# A minibinder against a putative Tequintavirus endonuclease

The surface this binder covers is a set of strands and their neighbouring loops on a putative endonuclease from Tequintavirus, whose sequence here may represent just one domain. It mixes tyrosines and other hydrophobic side chains with positively charged arginines and lysines. The binder is a largely helical chain of 89 residues.

Target sequence: MGKYKEMDYDLFNHYFYYDETSKTSLRWKVNKGRVRKDTVAGTYYSQGYYIVRLNKECYLVHRVVWLLLHGEIDSNLMIDHIDRNKLNNKGDNLRQVTQAENNKNRPSQYKKKVN

Starting binder: QEPPLSEEETERAFDRARTVDEFLAVVRRYVRQFPEAATTPEGRARFASQLGGFLQGGLAEREDVERVAAAIGMTADQFQEAELEIYPL

This is the structural model for those sequences.
Amino acid sequence: MGKYKEMDYDLFNHYFYYDETSKTSLRWKVNKGRVRKDTVAGTYYSQGYYIVRLNKECYLVHRVVWLLLHGEIDSNLMIDHIDRNKLNNKGDNLRQVTQAENNKNRPSQYKKKVN
Amino acid sequence: QEPPLSEEETERAFDRARTVDEFLAVVRRYVRQFPEAATTPEGRARFASQLGGFLQGGLAEREDVERVAAAIGMTADQFQEAELEIYPL
């Protein structure tokens, strides 16, 4: 699996906003195609994530949420769910892994250090 | 002999579909004319991407994904994966 797509804050901030009342933590900011403003953004993907489509591209909702809350995202690093619930995209449940964690296959080791 | 829909005519037909039933009718017509569209990764991803718009708009449910996937010989899981093979996360 390589790097993640580059994501431009201004583009995503035009189309989406963070909202903890949304089951995905994300809502549409504007009407676009079949979607309506203020409705839930993101649909269930069978691998246990929410995904959203923008401009013929697919994005993991938790990466969109991270970008909106922090203004930027490292396209080389994973965003992990702290409680291991991949559908819980509340900002307090997300962390960007370190480069060392991203290079290794041991997220629990780094979670213990963060804990 | 029925003239086949051009690619542009097909895109307009998909764009005009307001419901999953209308979308499915377009899918069935297109696959009848171009059976390879149901078997190539790009063709499958196109159908999955179009249905994704209905899902994002709240105009489709999981049962609709199953119906559309079945129309091109796929399971719902295979159908969703086809889109992501072309437009990876």

All structures and binding effects described here are computed, and none is measured. Each candidate is made from, and compared with, the best design so far, called the template.

## Helix 6 and helix 1

The first candidate is Gln80→Phe + Leu84→Ile, both in binder helix 6. Gln80 lies against target Tyr45 and hydrogen-bonds to Ser46, while Leu84 rests on target Tyr45 and Cys58. The result is a poorer predicted binder, with no reliable placement on the target. Lost hydrogen bonds or an awkward fit of either new side chain could be responsible.

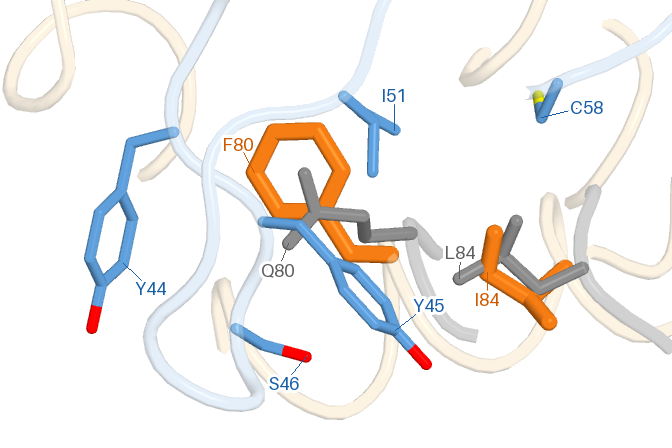
Gln80→Phe + Leu84→Ile near target Tyr45, Ser46 and Cys58, with old side chains in gray, new ones in orange and target residues in blue. The close-ups each come from a single predicted structure, whose polar contacts are dashed; the text follows the consensus of the predictions, so the two can differ.

Asp15→Gln changes a helix 1 residue that only grazes target Arg34. This candidate is a far better predicted binder and becomes the template. Gln15 hydrogen-bonds to the Arg34 backbone, probably helped by its longer reach and an amide that can donate as well as accept. Elsewhere, binder Glu61 gains a salt bridge with target Lys23 and binder Asp77 a hydrogen bond to target Ser46, while binder Ser49 loses one to target Arg53. Some of the benefit may come from this wider resettling.

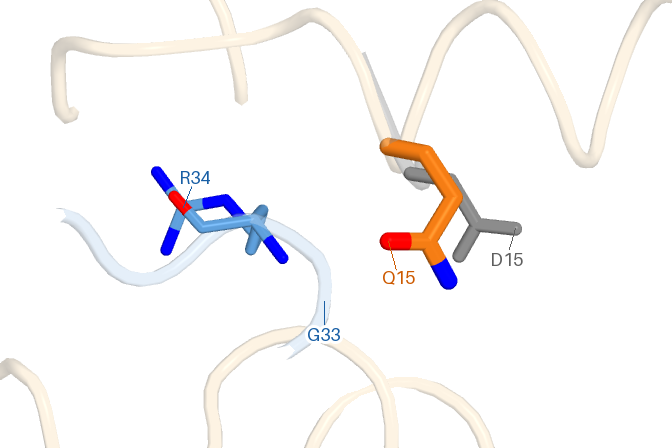
Asp15→Gln beside target Gly33 and Arg34, with the old binder superimposed on the new pose.

## The central loop and helix 5

Glu61→Arg reverses the charge of the loop residue that lies along target Lys23 and forms a salt bridge with it. A far poorer predicted binder results, and its position on the target is uncertain. The likely cause is that an attraction to the lysine becomes a repulsion.

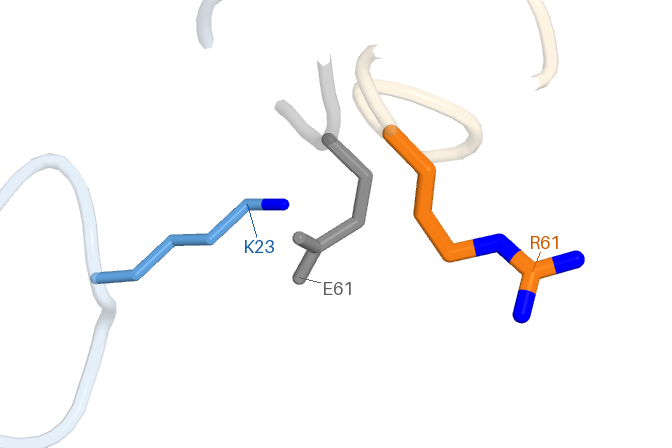
Glu61→Arg next to target Lys23.

In helix 5, Val65→Ala trims a side chain in light contact with target Thr43 and Tyr44. The candidate is a much poorer predicted binder. Ala65 makes no lasting contact, and the binder loses both Glu61's packing on target Lys23 and Asp77's hydrogen bond to target Ser46. Valine's own contacts hardly explain so large a drop; it may support the surrounding binder structure.

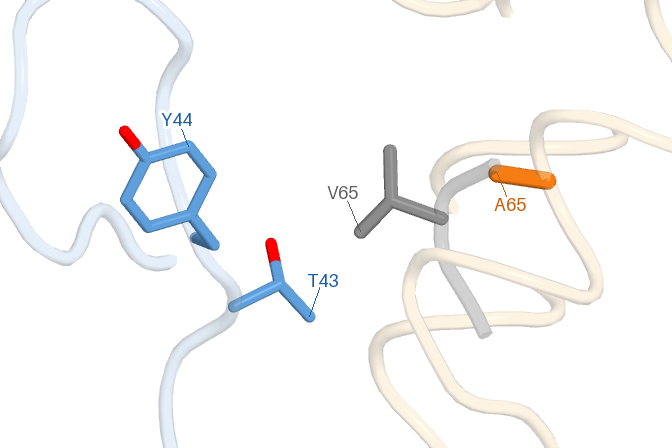
Val65→Ala near target Thr43 and Tyr44.

Gly58→Leu + Glu61→Ser alters a loop glycine with no consistent target contact, along with the partner of target Lys23. Together they make a far poorer predicted binder that has no dependable pose. Serine, like arginine, cannot supply the salt bridge, though leucine might also restrict a backbone that needs glycine's freedom.

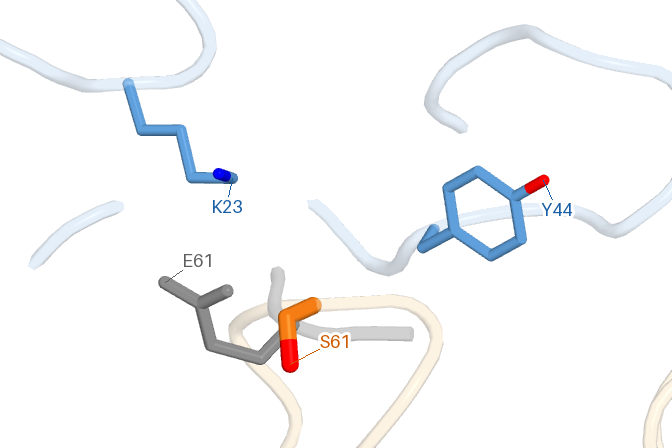
Glu61→Ser near target Lys23 and Tyr44, with the candidate superimposed on the template's pose.

Leu55→Pro + Gln56→Phe falls earlier in the same loop. Leu55 has no regular contact with the target, and Gln56 brushes target Trp28, Val35, Val52 and Arg53. This is a better predicted binder, and both edits enter the template. Pro55 lightly touches target Arg34, and the Phe56 backbone hydrogen-bonds to the Arg34 backbone and to Thr39. Binder Phe14 and Gln15 gain packing on target Arg34 and Gly33 respectively, and the binder's Gln50 backbone bonds to Arg34. The new bonds use the main chain, which suggests a better-fitting loop shape, perhaps stiffened by proline, but neither edit can be credited alone.

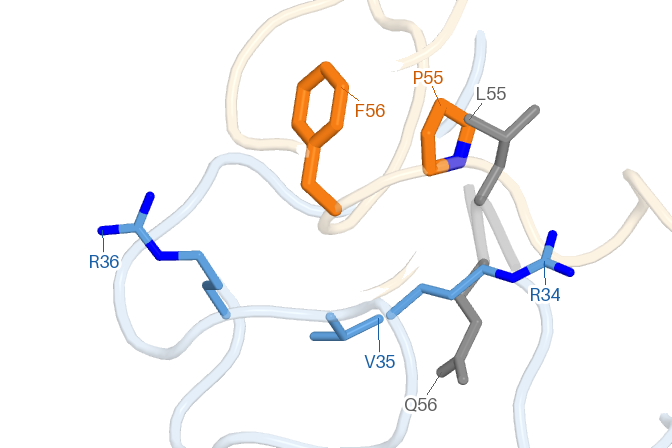
Leu55→Pro + Gln56→Phe beside target Arg34, Val35 and Arg36, with the old binder superimposed on the new pose.

## The loop after helix 1 and the tail

Arg18→Trp + Tyr87→Asp edits two separate loops. Arg18 lies against target Arg36 despite their like charges, and Tyr87 rests on target Arg53 and Lys56. The pair yields a far poorer predicted binder. Trp18 still leans on Arg36, but Asp87 sits against target Glu57, acid beside acid. The binder also loses the Gln50 backbone bond to target Arg34 and Leu89's contact with target Leu60. Exchanging an aromatic surface for a repelling charge plausibly unsettles the tail, although tryptophan may contribute to the decline.

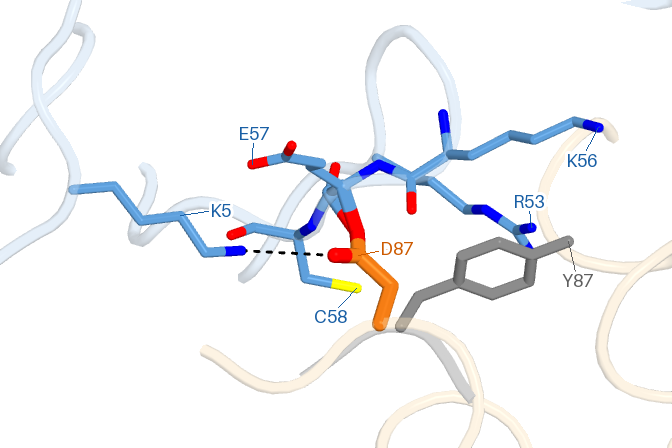
Tyr87→Asp among target Lys5, Arg53, Lys56, Glu57 and Cys58.

## Along the target's Gly42–Tyr44 stretch

Leu59→Phe enlarges a loop residue whose backbone hydrogen-bonds to target Thr43 and to the backbones of Gly42 and Tyr44. The candidate proves a much poorer predicted binder. Phe59 only skims Gly42 and Thr43, and binder residues 56 and 57 lose backbone bonds to target Arg34, Thr39 and Trp28. The side chain seems to matter for holding the main chain in register.

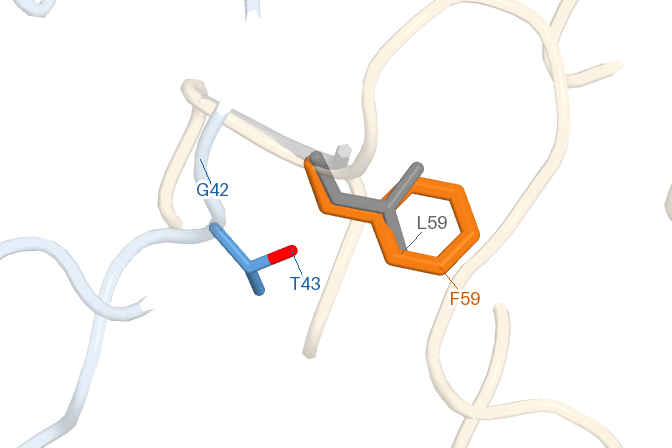
Leu59→Phe beside target Gly42 and Thr43.

Next door, Ala60→Met replaces a methyl group loosely surrounded by target Lys23, Thr24, Val40, Gly42, Thr43, Tyr44 and Tyr50. It gives a far poorer predicted binder, for which no convincing pose emerges. So many light contacts suggest a confined site with too little room for methionine.

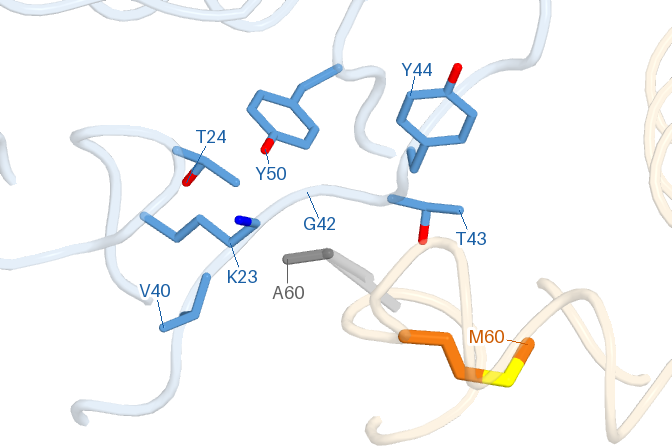
Ala60→Met among target Lys23, Val40, Tyr44 and Tyr50, with the candidate superimposed on the template's pose.

Gly57→Ile + Gln80→Trp adds bulk in the loop and in helix 6. The Gly57 backbone bonds to target Trp28 and the Gly42 backbone; Gln80 lies on target Tyr45 and bonds to the backbones of Tyr44 and Ser46. This too is a far poorer predicted binder, without a trustworthy placement. Isoleucine could obstruct the close approach that glycine allows, and a rigid ring at position 80 may fit badly, but the effects cannot be separated.

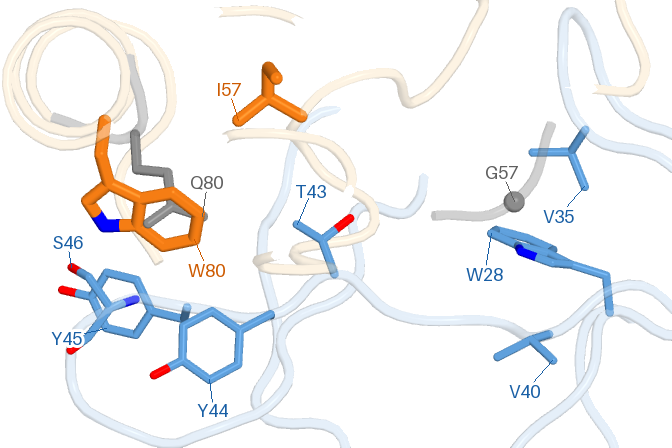
Gly57→Ile + Gln80→Trp near target Trp28, Val40, Tyr45 and Ser46, with the candidate superimposed on the template's pose.

Arg62→Asn shortens the helix 5 side chain that lies against target Tyr44. On its own, it makes a much poorer predicted binder whose pose is unresolved. Arginine's long chain and flat charged tip suit an aromatic ring, and asparagine probably cannot cover the same surface.

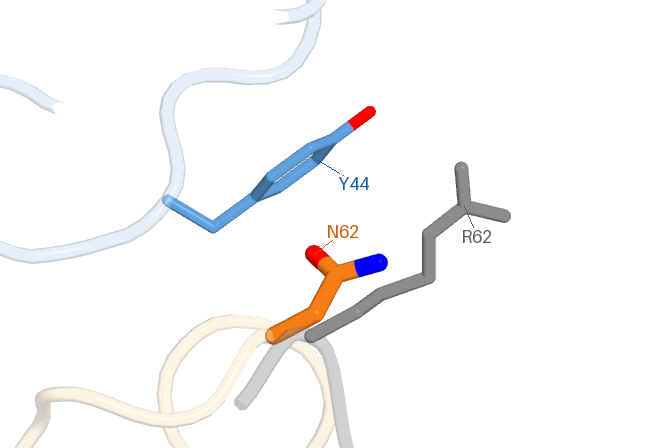
Arg62→Asn beside target Tyr44.

## Around target Arg34, Arg36 and Lys23

Glu11→Gln + Ala60→Tyr changes a helix 1 residue that packs and forms a salt bridge with target Arg34, plus the enclosed alanine near target Tyr44. The outcome is a far poorer predicted binder that the prediction cannot place with assurance. Tyrosine likely crowds the site as methionine would, and neutral glutamine gives up the charge pairing.

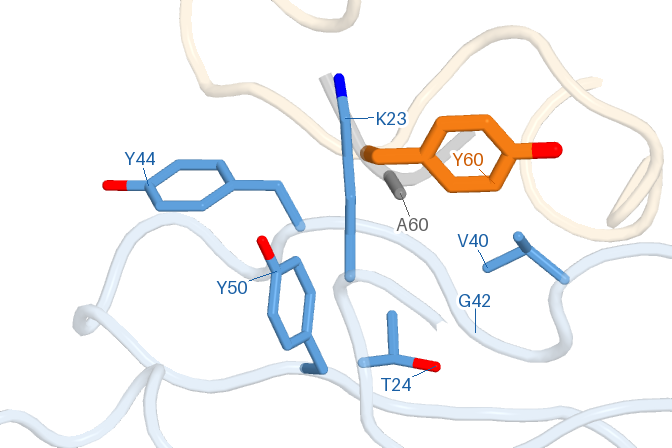
Ala60→Tyr among target Lys23, Thr24, Val40, Gly42, Tyr44 and Tyr50.

Arg18→Leu + Tyr87→Gln returns to the residues lying on target Arg36 and on target Arg53 and Lys56, respectively. Again the predicted binder is far poorer. Neither new residue stays in contact. Binder Gln15 loses its packing on target Gly33 and Arg34, and Phe56 its bond to the Arg34 backbone. New contacts from binder Ala60, Glu83 and Ile86 to target Lys23, Arg53 and Tyr45 do not compensate. With no acid introduced here, lost packing is the more plausible thread linking both Tyr87 candidates, though each also replaces Arg18.

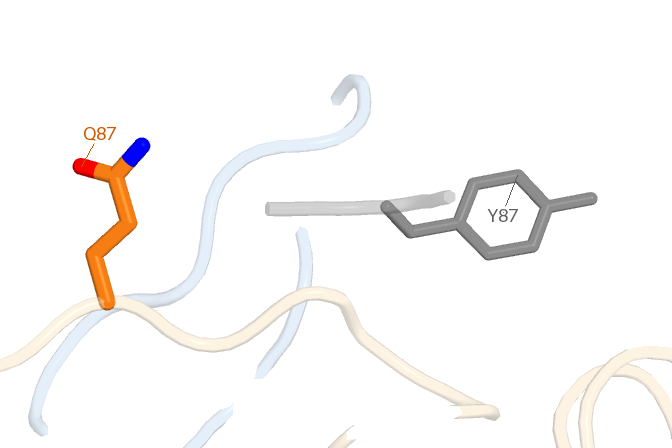
Tyr87→Gln, with the old binder superimposed on the new pose and no target residue near enough to draw.

Leu51→Gln + Ala60→Gly makes polar a helix 4 residue that grazes target Arg34, and removes the methyl near target Lys23 and Tyr44. This candidate is also a far poorer predicted binder. Gly60 makes a backbone bond to Lys23, but Gln51 has no stable contact. The binder's helix 1 loses the Glu11 salt bridge and Phe14 packing with target Arg34, and Gln15's contact with target Gly33. Glycine may loosen the loop, or glutamine may disturb the binder's own hydrophobic packing.

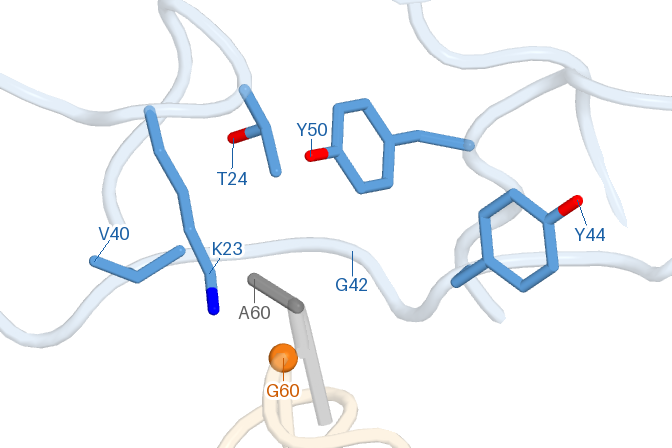
Ala60→Gly among target Lys23, Thr24, Val40, Gly42, Tyr44 and Tyr50.

Glu11→Asp + Leu51→Phe shortens the acid paired with target Arg34 and enlarges the leucine that brushes it. The combination is a poorer predicted binder. Asp11 keeps the salt bridge but not the packing, and Phe51 grazes target Arg34 and Arg53. Binder Ala60 gains contact with target Lys23, while Gln15 loses target Gly33, and Gln50 and Phe56 lose backbone bonds to Arg34. Charge alone appears insufficient; reach at 11 or shape at 51 may matter too.

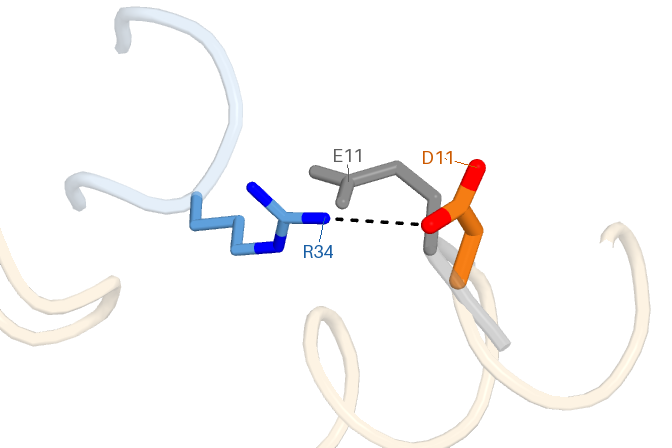
Glu11→Asp beside target Arg34.

Arg18→Asp + Leu59→Asn puts an acid where arginine meets target Arg36, and a polar side chain on the residue whose backbone bonds to target Gly42, Thr43 and Tyr44. A much poorer predicted binder comes out, with no settled pose. Any benefit from matching Arg36's charge is not evident. As with phenylalanine, asparagine may fail to hold the loop in the shape that leucine supports.

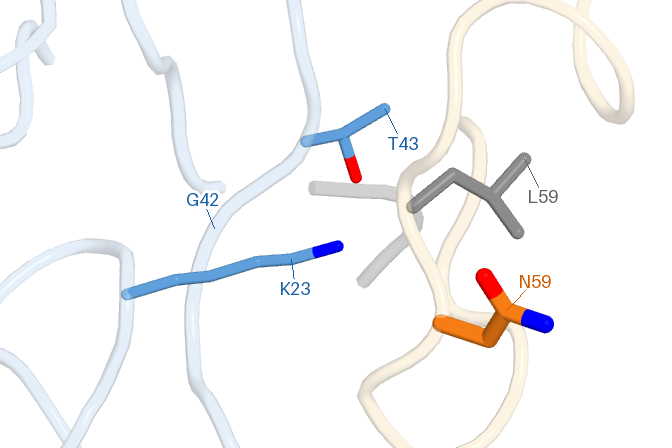
Leu59→Asn near target Lys23, Gly42 and Thr43.

## Around target Arg53 and Tyr45

Leu51→Ile + Glu83→Asp swaps the leucine grazing target Arg34 and the helix 6 acid that forms a salt bridge with target Arg53. As a predicted binder it is about equal to the template, which stays unchanged. Ile51 still brushes Arg34, and Asp83 keeps the salt bridge. Preserving aliphatic bulk at 51 and negative charge at 83 seems to be enough.

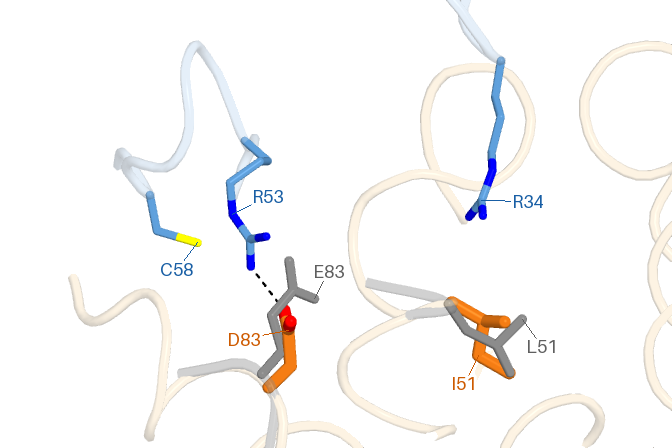
Leu51→Ile + Glu83→Asp near target Arg34, Arg53 and Cys58.

Phe54→Asp + Gln80→Met changes a loop residue resting on target Thr43, and the glutamine that lies on target Tyr45 and bonds to the Tyr44 and Ser46 backbones. The candidate is a better predicted binder, and both edits are kept. Asp54 lies against target Arg34 and forms a salt bridge with Arg53, while Met80 covers target Thr43 and Tyr45. Binder Ala60 gains a backbone bond to target Gly42, and Glu81 and Leu84 gain packing on target Tyr45 and Ile51, though Phe56 loses its bond to the Arg34 backbone. An acid suits this arginine-rich patch, and flexible methionine may fit where rings might not. Glutamine's hydrogen bonds appear dispensable in this pairing, but each edit's share is unknown.

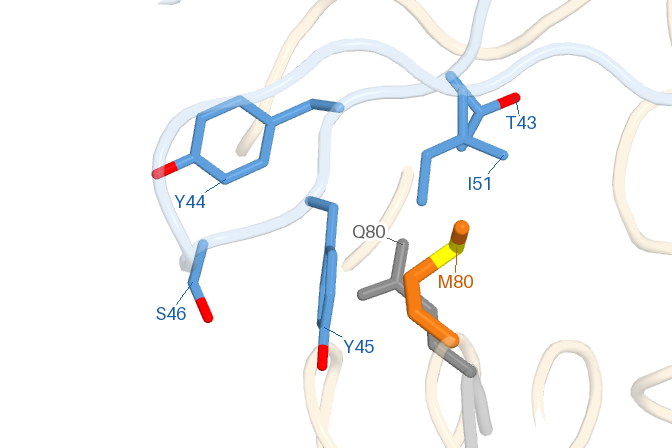
Gln80→Met among target Thr43, Tyr44, Tyr45, Ser46 and Ile51.

## The whole interface

This last template is the best design overall and a far better predicted binder than the start, with a confidently modelled interface. It carries Asp15→Gln + Phe54→Asp + Leu55→Pro + Gln56→Phe + Gln80→Met.

Final binder: QEPPLSEEETERAFQRARTVDEFLAVVRRYVRQFPEAATTPEGRARFASQLGGDPFGGLAEREDVERVAAAIGMTADQFMEAELEIYPL

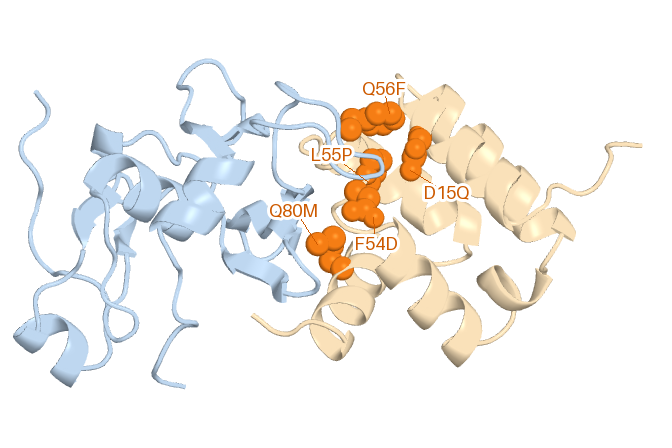
The final complex, with the target in pale blue, the binder in pale orange and side chains that differ from the start as orange spheres.

## What this target wants

The predictions favor a binder loop that lays its backbone along target Gly42–Tyr44 and reaches Trp28 and Thr39. That means keeping binder Gly57, Leu59 and a small Ala60, preceded by the Pro55–Phe56 pair. Arg62 should cover target Tyr44, with Val65 nearby.

They also favor acids facing the target's positive charges: binder Glu61 at Lys23, Glu11 at Arg34, and Asp54 and either acid at position 83 at Arg53. Binder Gln15 suits the target's Gly33–Arg36 loop, and position 51 accepts leucine or isoleucine. Hydrophobic Met80, Leu84 and Leu89 cover the target strands around Tyr45, Ile51 and Cys58, while Tyr87 lies on Arg53 and Lys56.

The clearest things to avoid, each from a single edit, are a positive charge at binder position 61, bulkier residues at 59 or 60, and shorter ones at 62 or 65. Paired edits also argue, less firmly, against rings at 80 and against replacing Tyr87 or Arg18, even though Arg18 faces a like charge.